# Fitting an antibody to an Arm DNA-binding domain

The target is an Arm DNA-binding domain-containing protein from Myroides odoratimimus, and the sequence used here may be just one domain of it. The site spans strands, helices and loops, mixing hydrophobic patches with charges of both signs. The binder is an antibody Fv.

Target sequence: MMKTSLKIVLKKTKLSDGTYPINLRVTINRRSKFYKTPYSTAPKFWNAKVGEFTSKFPNFLQANRILSTLKQDASKVLDLMIEQEKEFTLEVFDSLLRPEKVCFNPRYPRVF

Starting design: VH: QVQLVQSGAEVKKPGASVKVSCKASGYPLRNYYIHWVRQAPGQGLEWMGEIFIDVGLVNYNEKFKSRVTMTRDTSTSTVYMELSSLRSEDTAVYYCAREHFSYGMDLWGQGTTVTVSS VL: DIQMTQSPSSLSASVGDRVTITCRASQGDIWDFAWYQQKPGKAPKLLIYSTSYLFTGVPSRFSGSGSGTDFTFTISSLQPEDIATYYCQQDDPHSSTFGQGTKLEIK

Every structure here is computed rather than measured, as is every verdict on whether binding rises, falls or holds. Each candidate is built on the best design so far, the incumbent, and compared with it. Numbering is sequential along each chain and follows no antibody scheme.

## The heavy-chain loops

The first candidate changes heavy-chain Tyr103 to Arg in CDR-H3, where the tyrosine only grazes target Arg98. Predicted affinity increases sharply, and this design becomes the incumbent.

The pose shifts, and the arginine forms a salt bridge with target Asp94, lies against Asp94 and Leu97, and hydrogen-bonds to their backbones. A long side chain with a positive, hydrogen-donating tip probably exploits oxygens that the tyrosine leaves unused.

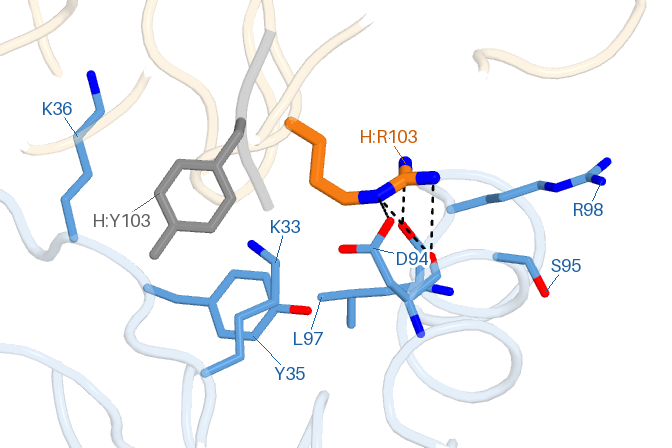
Heavy-chain Tyr103 to Arg near target Asp94, Leu97 and Arg98, with the old side chain gray, the new one orange and target residues blue. Dashes in these pictures mark polar contacts in a single prediction; only those that persist from model to model count as bonds in the text.

In CDR-H1, the next substitution is heavy-chain Tyr33 to Arg. The tyrosine rests on target Lys36 and Pro38 and hydrogen-bonds to the backbone of Thr37. This candidate underperforms badly in silico.

The arginine still touches Lys36, but now places one positive charge beside another. The Thr37 hydrogen bond disappears, as does the salt bridge from heavy-chain Glu99 to Lys36. Repulsion and the loss of the ring's contacts are the likely causes.

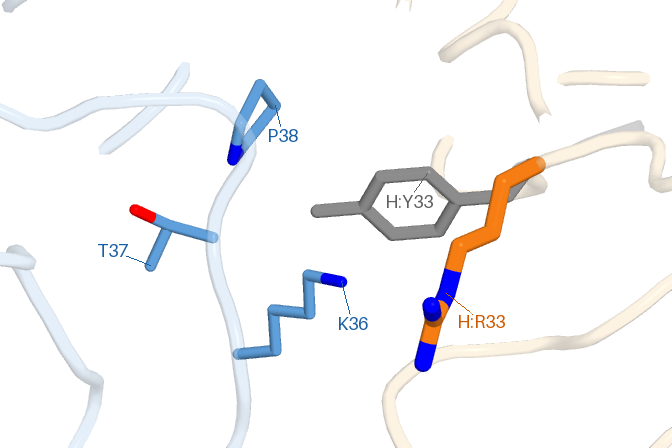
Heavy-chain Tyr33 to Arg beside target Lys36, Thr37 and Pro38.

Heavy-chain Leu57 to Gly alters a CDR-H2 residue that sits against target Pro38 and Tyr39. The substitution is predicted to be strongly deleterious. Glycine keeps no lasting contact with the target, which suggests that this patch needs hydrophobic cover. It may also loosen the loop.

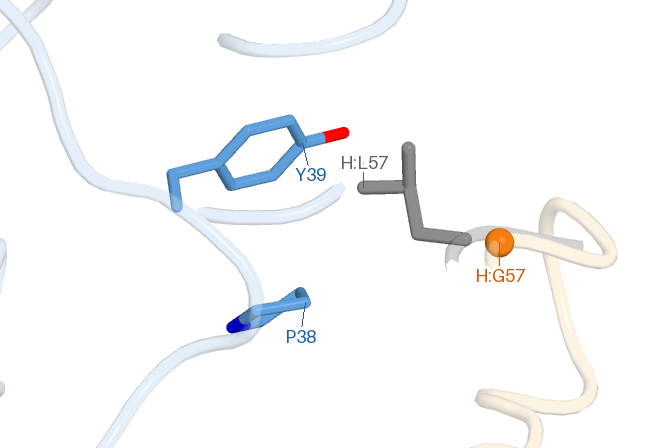
Heavy-chain Leu57 to Gly beside target Pro38 and Tyr39.

Another candidate changes heavy-chain Leu57 to Phe, over the same target Pro38 and Tyr39. Predicted affinity decreases. The ring keeps Tyr39 but loses Pro38, and elsewhere light-chain Thr56 loses a hydrogen bond to target Arg98. A broad, flat ring may fit here less well than a branched aliphatic side chain.

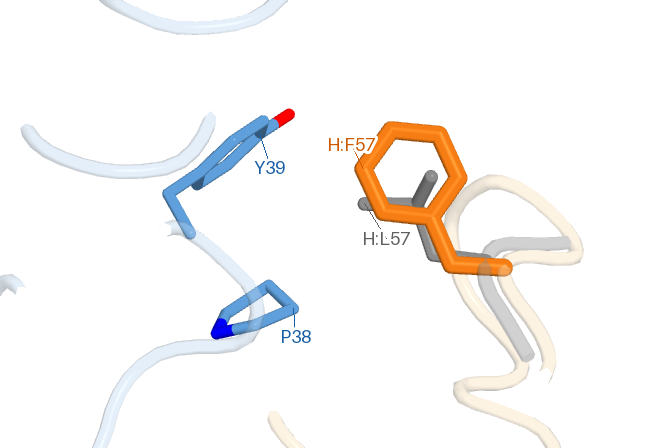
Heavy-chain Leu57 to Phe beside target Pro38 and Tyr39.

Back in CDR-H3, heavy-chain Phe101 to Met replaces a ring that touches target Leu24, Tyr35, Leu70, Asp73 and Leu97. The candidate outperforms the incumbent in silico and takes its place, carrying Arg103 and Met101 forward.

Methionine retains Tyr35, Leu70 and Leu97. Nearby, heavy-chain Arg103 settles against target Tyr35 and heavy-chain Asp106 pairs with target Arg98, though some hydrogen bonds are lost. A flexible side chain may suit this mostly hydrophobic pocket better than a rigid ring, even while touching less of it.

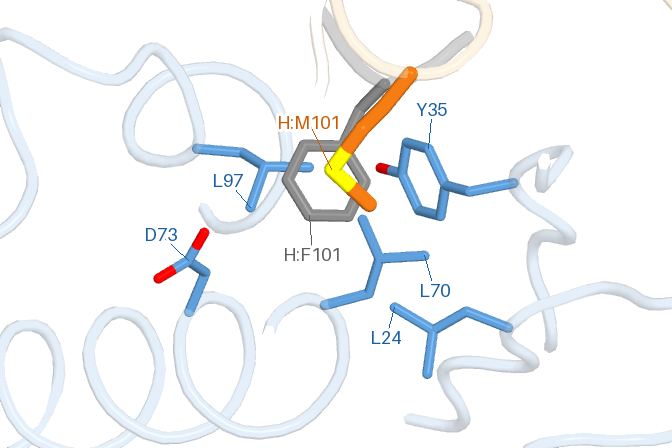
Heavy-chain Phe101 to Met among target Leu24, Tyr35, Leu70, Asp73 and Leu97.

The next candidate combines heavy-chain Tyr27 to Phe, Leu57 to Val, Glu99 to Lys and Ser102 to Val. Tyr27 has no stable target contact, Leu57 covers target Pro38 and Tyr39, Glu99 forms a salt bridge with target Lys36, and Ser102 hydrogen-bonds to that lysine's backbone. Predicted affinity decreases steeply.

The complex cannot be modelled reliably, so there are no new contacts to interpret. Reversing a charge next to Lys36 is a plausible culprit, but the substitutions cannot be judged separately.

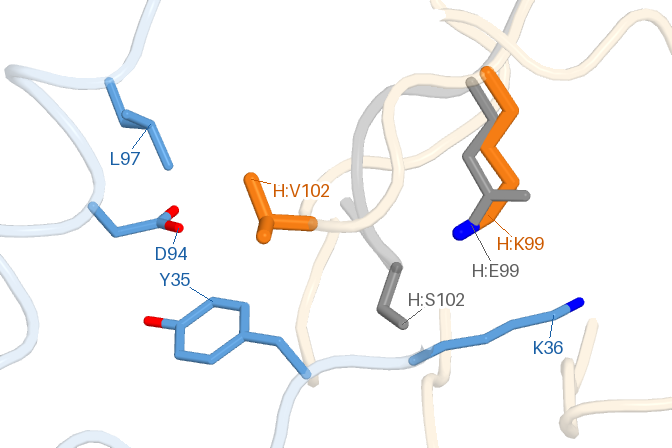
Heavy-chain Ser102 to Val and Glu99 to Lys, with target Tyr35, Lys36, Asp94 and Leu97.

## Around target Arg98

Light-chain Phe55 to Leu changes a CDR-L2 residue that leans on target Arg98. It is predicted to be neutral, and the incumbent stays. Leucine only brushes Arg98, heavy-chain Asp106 loses its salt bridge to that residue, and heavy-chain Asn31 leaves target Leu70. These contacts seem to contribute little on balance.

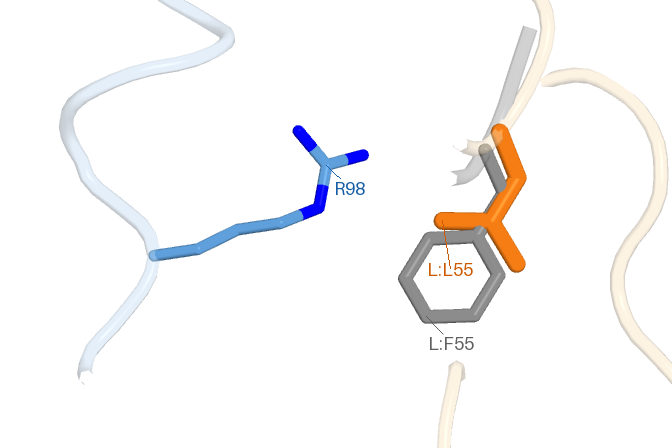
Light-chain Phe55 to Leu beside target Arg98.

Next comes heavy-chain Arg103 to Ser. In the incumbent, the arginine lies against target Tyr35, Leu97 and the like-charged Arg98, and holds Asp94 through a salt bridge and a hydrogen bond to its backbone. The candidate underperforms in silico.

Serine hydrogen-bonds to Arg98 but does not reach the others. Escaping the neighbouring positive charge apparently fails to repay the lost salt bridge and packing.

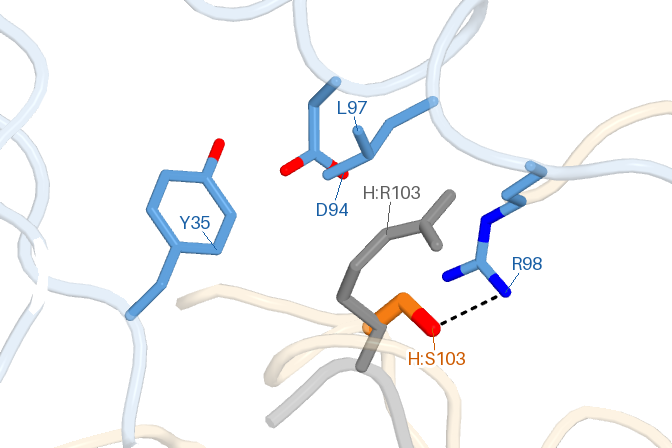
Heavy-chain Arg103 to Ser near target Tyr35, Asp94, Leu97 and Arg98.

## CDR-H1 and its neighbouring loops

Heavy-chain Arg30 to Ala changes a residue that touches target Thr69, forms a salt bridge with Asp73 and sits near Lys76. The substitution is predicted to be deleterious. Alanine makes no persistent contact, so the attraction to Asp73 probably outweighs any repulsion from Lys76.

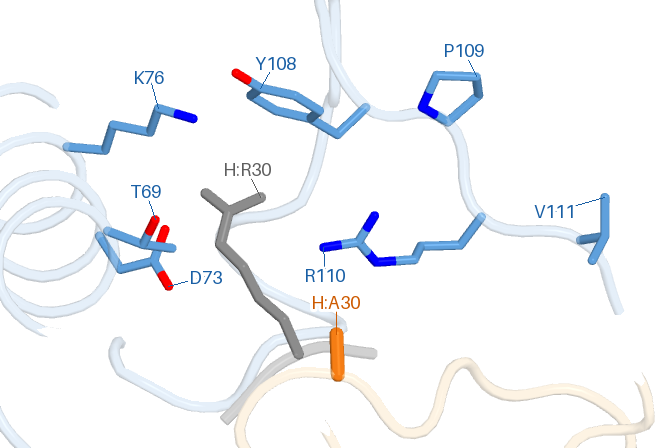
Heavy-chain Arg30 to Ala near target Thr69, Asp73 and Lys76.

Next door, heavy-chain Leu29 to Glu replaces a side chain with no regular partner on the target. Predicted affinity holds about level, and the substitution is not kept. Glutamate finds no partner either, which may explain the tolerance, although light-chain Pro93 slips off target Leu15.

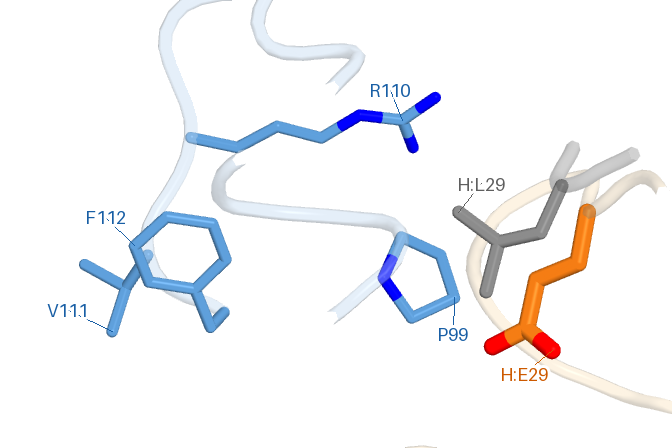
Heavy-chain Leu29 to Glu, with target Pro99, Arg110, Val111 and Phe112.

Another candidate joins heavy-chain Leu29 to Tyr, Tyr33 to Phe, His100 to Glu and Arg103 to Phe. Leu29 stands clear of the target, while Tyr33 engages target Lys36, Thr37 and Pro38. His100 touches target Leu97 and Pro99, and Arg103 makes its network around target Asp94. The combination underperforms in silico.

In a shifted pose, Phe103 packs broadly but cannot form the salt bridge, and Phe33 lacks the hydroxyl that bonds to Thr37. Glu100 keeps only Pro99, and Tyr29 skims target Tyr108. Heavy-chain Arg30 also loses target Asp73. These losses may outweigh new hydrogen bonds from the light chain, but no single substitution can be blamed.

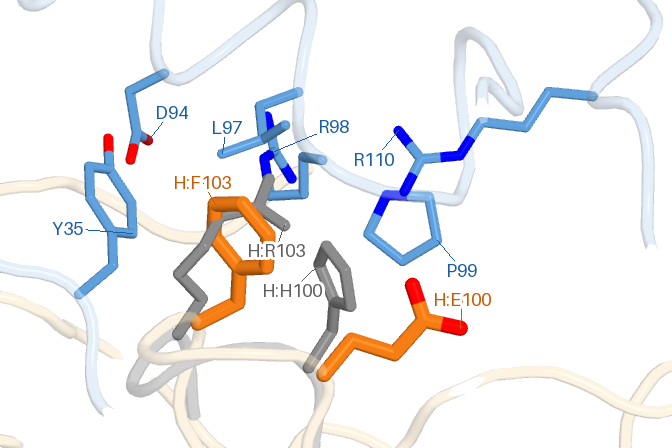
Heavy-chain Arg103 to Phe and His100 to Glu near target Tyr35, Asp94, Leu97, Arg98 and Pro99.

Heavy-chain Leu57 to Phe now appears on the incumbent that carries Met101, where the leucine still covers target Pro38 and Tyr39. Predicted affinity decreases here too. The ring again touches only Tyr39, supporting the idea of a local mismatch in shape.

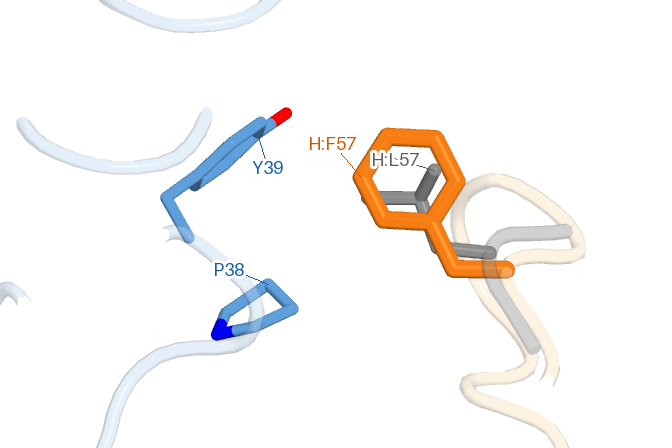
Heavy-chain Leu57 to Phe, with target Pro38 and Tyr39.

## CDR-L3 and the heavy-chain loops across the site

Light-chain Pro93 to Tyr changes a CDR-L3 residue resting on target Leu15 and Pro21. The substitution is predicted to be neutral and is left behind.

Tyrosine keeps those contacts and adds hydrogen bonds to target Asn23, Lys36 and the backbones of Ile22, Thr37 and Tyr39. However, heavy-chain Glu99 loses its salt bridge to Lys36, and heavy-chain Leu57 and Met101 lose some packing. The gains and losses may simply cancel.

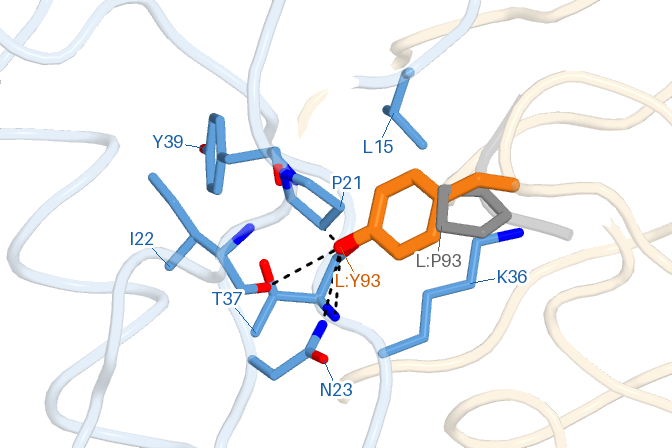
Light-chain Pro93 to Tyr among target Leu15, Pro21, Asn23, Lys36 and Tyr39.

Heavy-chain Leu29 to Ala returns to the CDR-H1 leucine that has no lasting target contact. The candidate matches the incumbent in silico without replacing it. Alanine touches target Pro99 while light-chain Pro93 loses target Leu15, apparently an even trade.

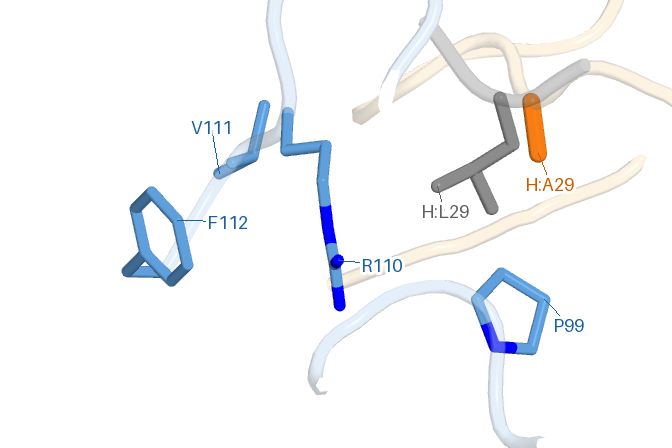
Heavy-chain Leu29 to Ala, with target Pro99, Arg110, Val111 and Phe112.

In CDR-H3, heavy-chain Asp106 to Gln replaces the salt-bridge partner of target Arg98. Predicted affinity is essentially unchanged, so the aspartate stays. Glutamine has no stable target contact, while heavy-chain Arg103 moves away from Arg98 and regains a hydrogen bond to the backbone of target Leu97. That adjustment may compensate, or the bridge may be worth little.

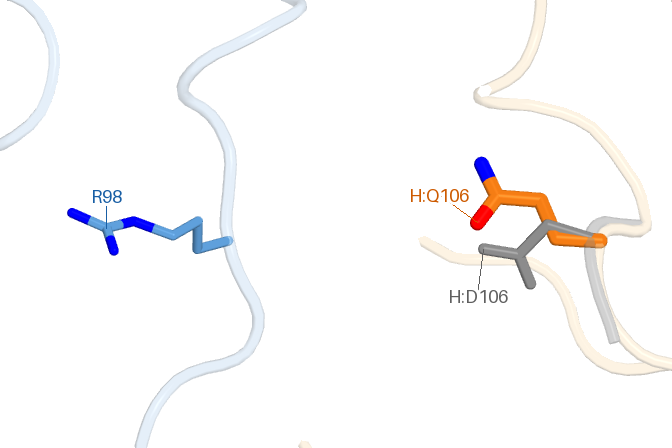
Heavy-chain Asp106 to Gln beside target Arg98.

A candidate spanning both chains combines heavy-chain Leu29 to Tyr, Leu57 to Ile and Ser102 to Gly with light-chain Pro93 to Asp. Beforehand, Leu29 has no target partner, Leu57 covers target Pro38 and Tyr39, Ser102 bonds to the backbone of target Lys36, and Pro93 touches target Leu15 and Pro21. The set is predicted to be beneficial and becomes the incumbent.

Asp93 forms a salt bridge with target Lys11, hydrogen-bonds to Asn23 and lies against Pro21 and Lys36. Ile57 keeps Tyr39, while Tyr29 and Gly102 make only glancing contact with target Val111 and Lys36, respectively. Heavy-chain Met101 loses target Leu97 but gains a backbone-to-backbone hydrogen bond with Lys36. An acid plausibly suits this lysine-bearing surface, and glycine may let CDR-H3 settle against the strand, but the credit belongs to the whole set.

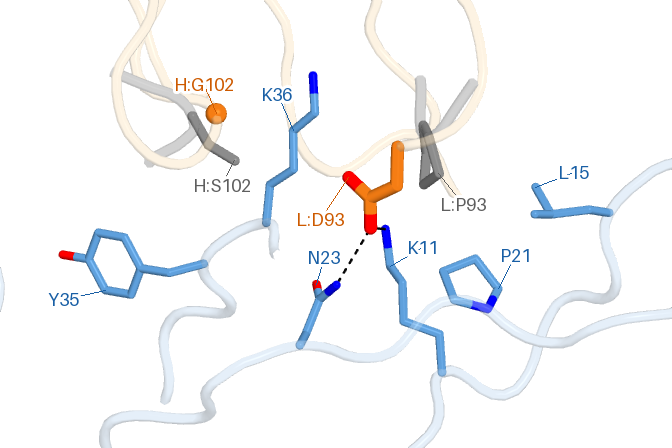
Light-chain Pro93 to Asp and heavy-chain Ser102 to Gly near target Lys11, Pro21, Asn23 and Lys36.

## The whole interface

That candidate is the best overall. It far outperforms the starting design in silico, and its interface is predicted with confidence. It carries heavy-chain Tyr29, Ile57, Met101, Gly102 and Arg103, plus light-chain Asp93.

Final design: VH: QVQLVQSGAEVKKPGASVKVSCKASGYPYRNYYIHWVRQAPGQGLEWMGEIFIDVGIVNYNEKFKSRVTMTRDTSTSTVYMELSSLRSEDTAVYYCAREHMGRGMDLWGQGTTVTVSS VL: DIQMTQSPSSLSASVGDRVTITCRASQGDIWDFAWYQQKPGKAPKLLIYSTSYLFTGVPSRFSGSGSGTDFTFTISSLQPEDIATYYCQQDDDHSSTFGQGTKLEIK

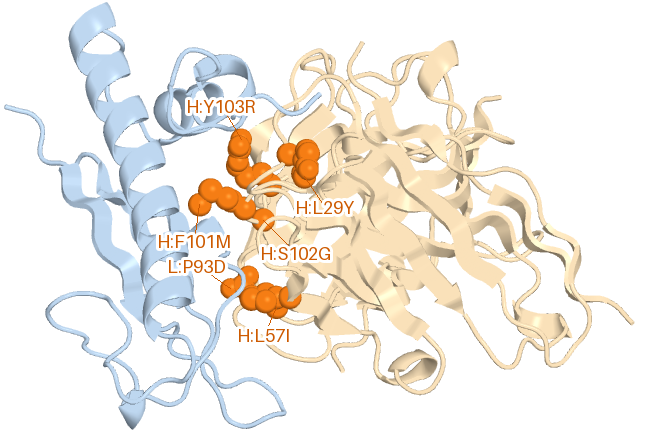
The final complex, with the target pale blue, the binder pale orange and side chains that differ from the start as orange spheres.

The predictions favor a binder that answers the target's charges. Arginine at heavy-chain 103, reaching target Asp94 and the nearby backbone, is the clearest single gain, and heavy-chain Arg30 is worth keeping opposite target Asp73. Around target Lys36, the favored design retains heavy-chain Tyr33 and a cluster of acids: heavy-chain Glu50 and Glu99 and light-chain Asp91.

At the hydrophobic patches, the predictions favor methionine over phenylalanine at heavy-chain 101, and a medium-sized branched side chain such as leucine at heavy-chain 57. Isoleucine there, heavy-chain Tyr29 and Gly102, and light-chain Asp93 are supported only as a group. Heavy-chain 29 and 106 and light-chain 55 appear tolerant of the single substitutions tried.

The predictions argue against positive charge beside target Lys36, glycine or phenylalanine at heavy-chain 57, and short side chains in place of heavy-chain Arg30 or Arg103. They also give little reason to add contacts that displace ones the interface already has.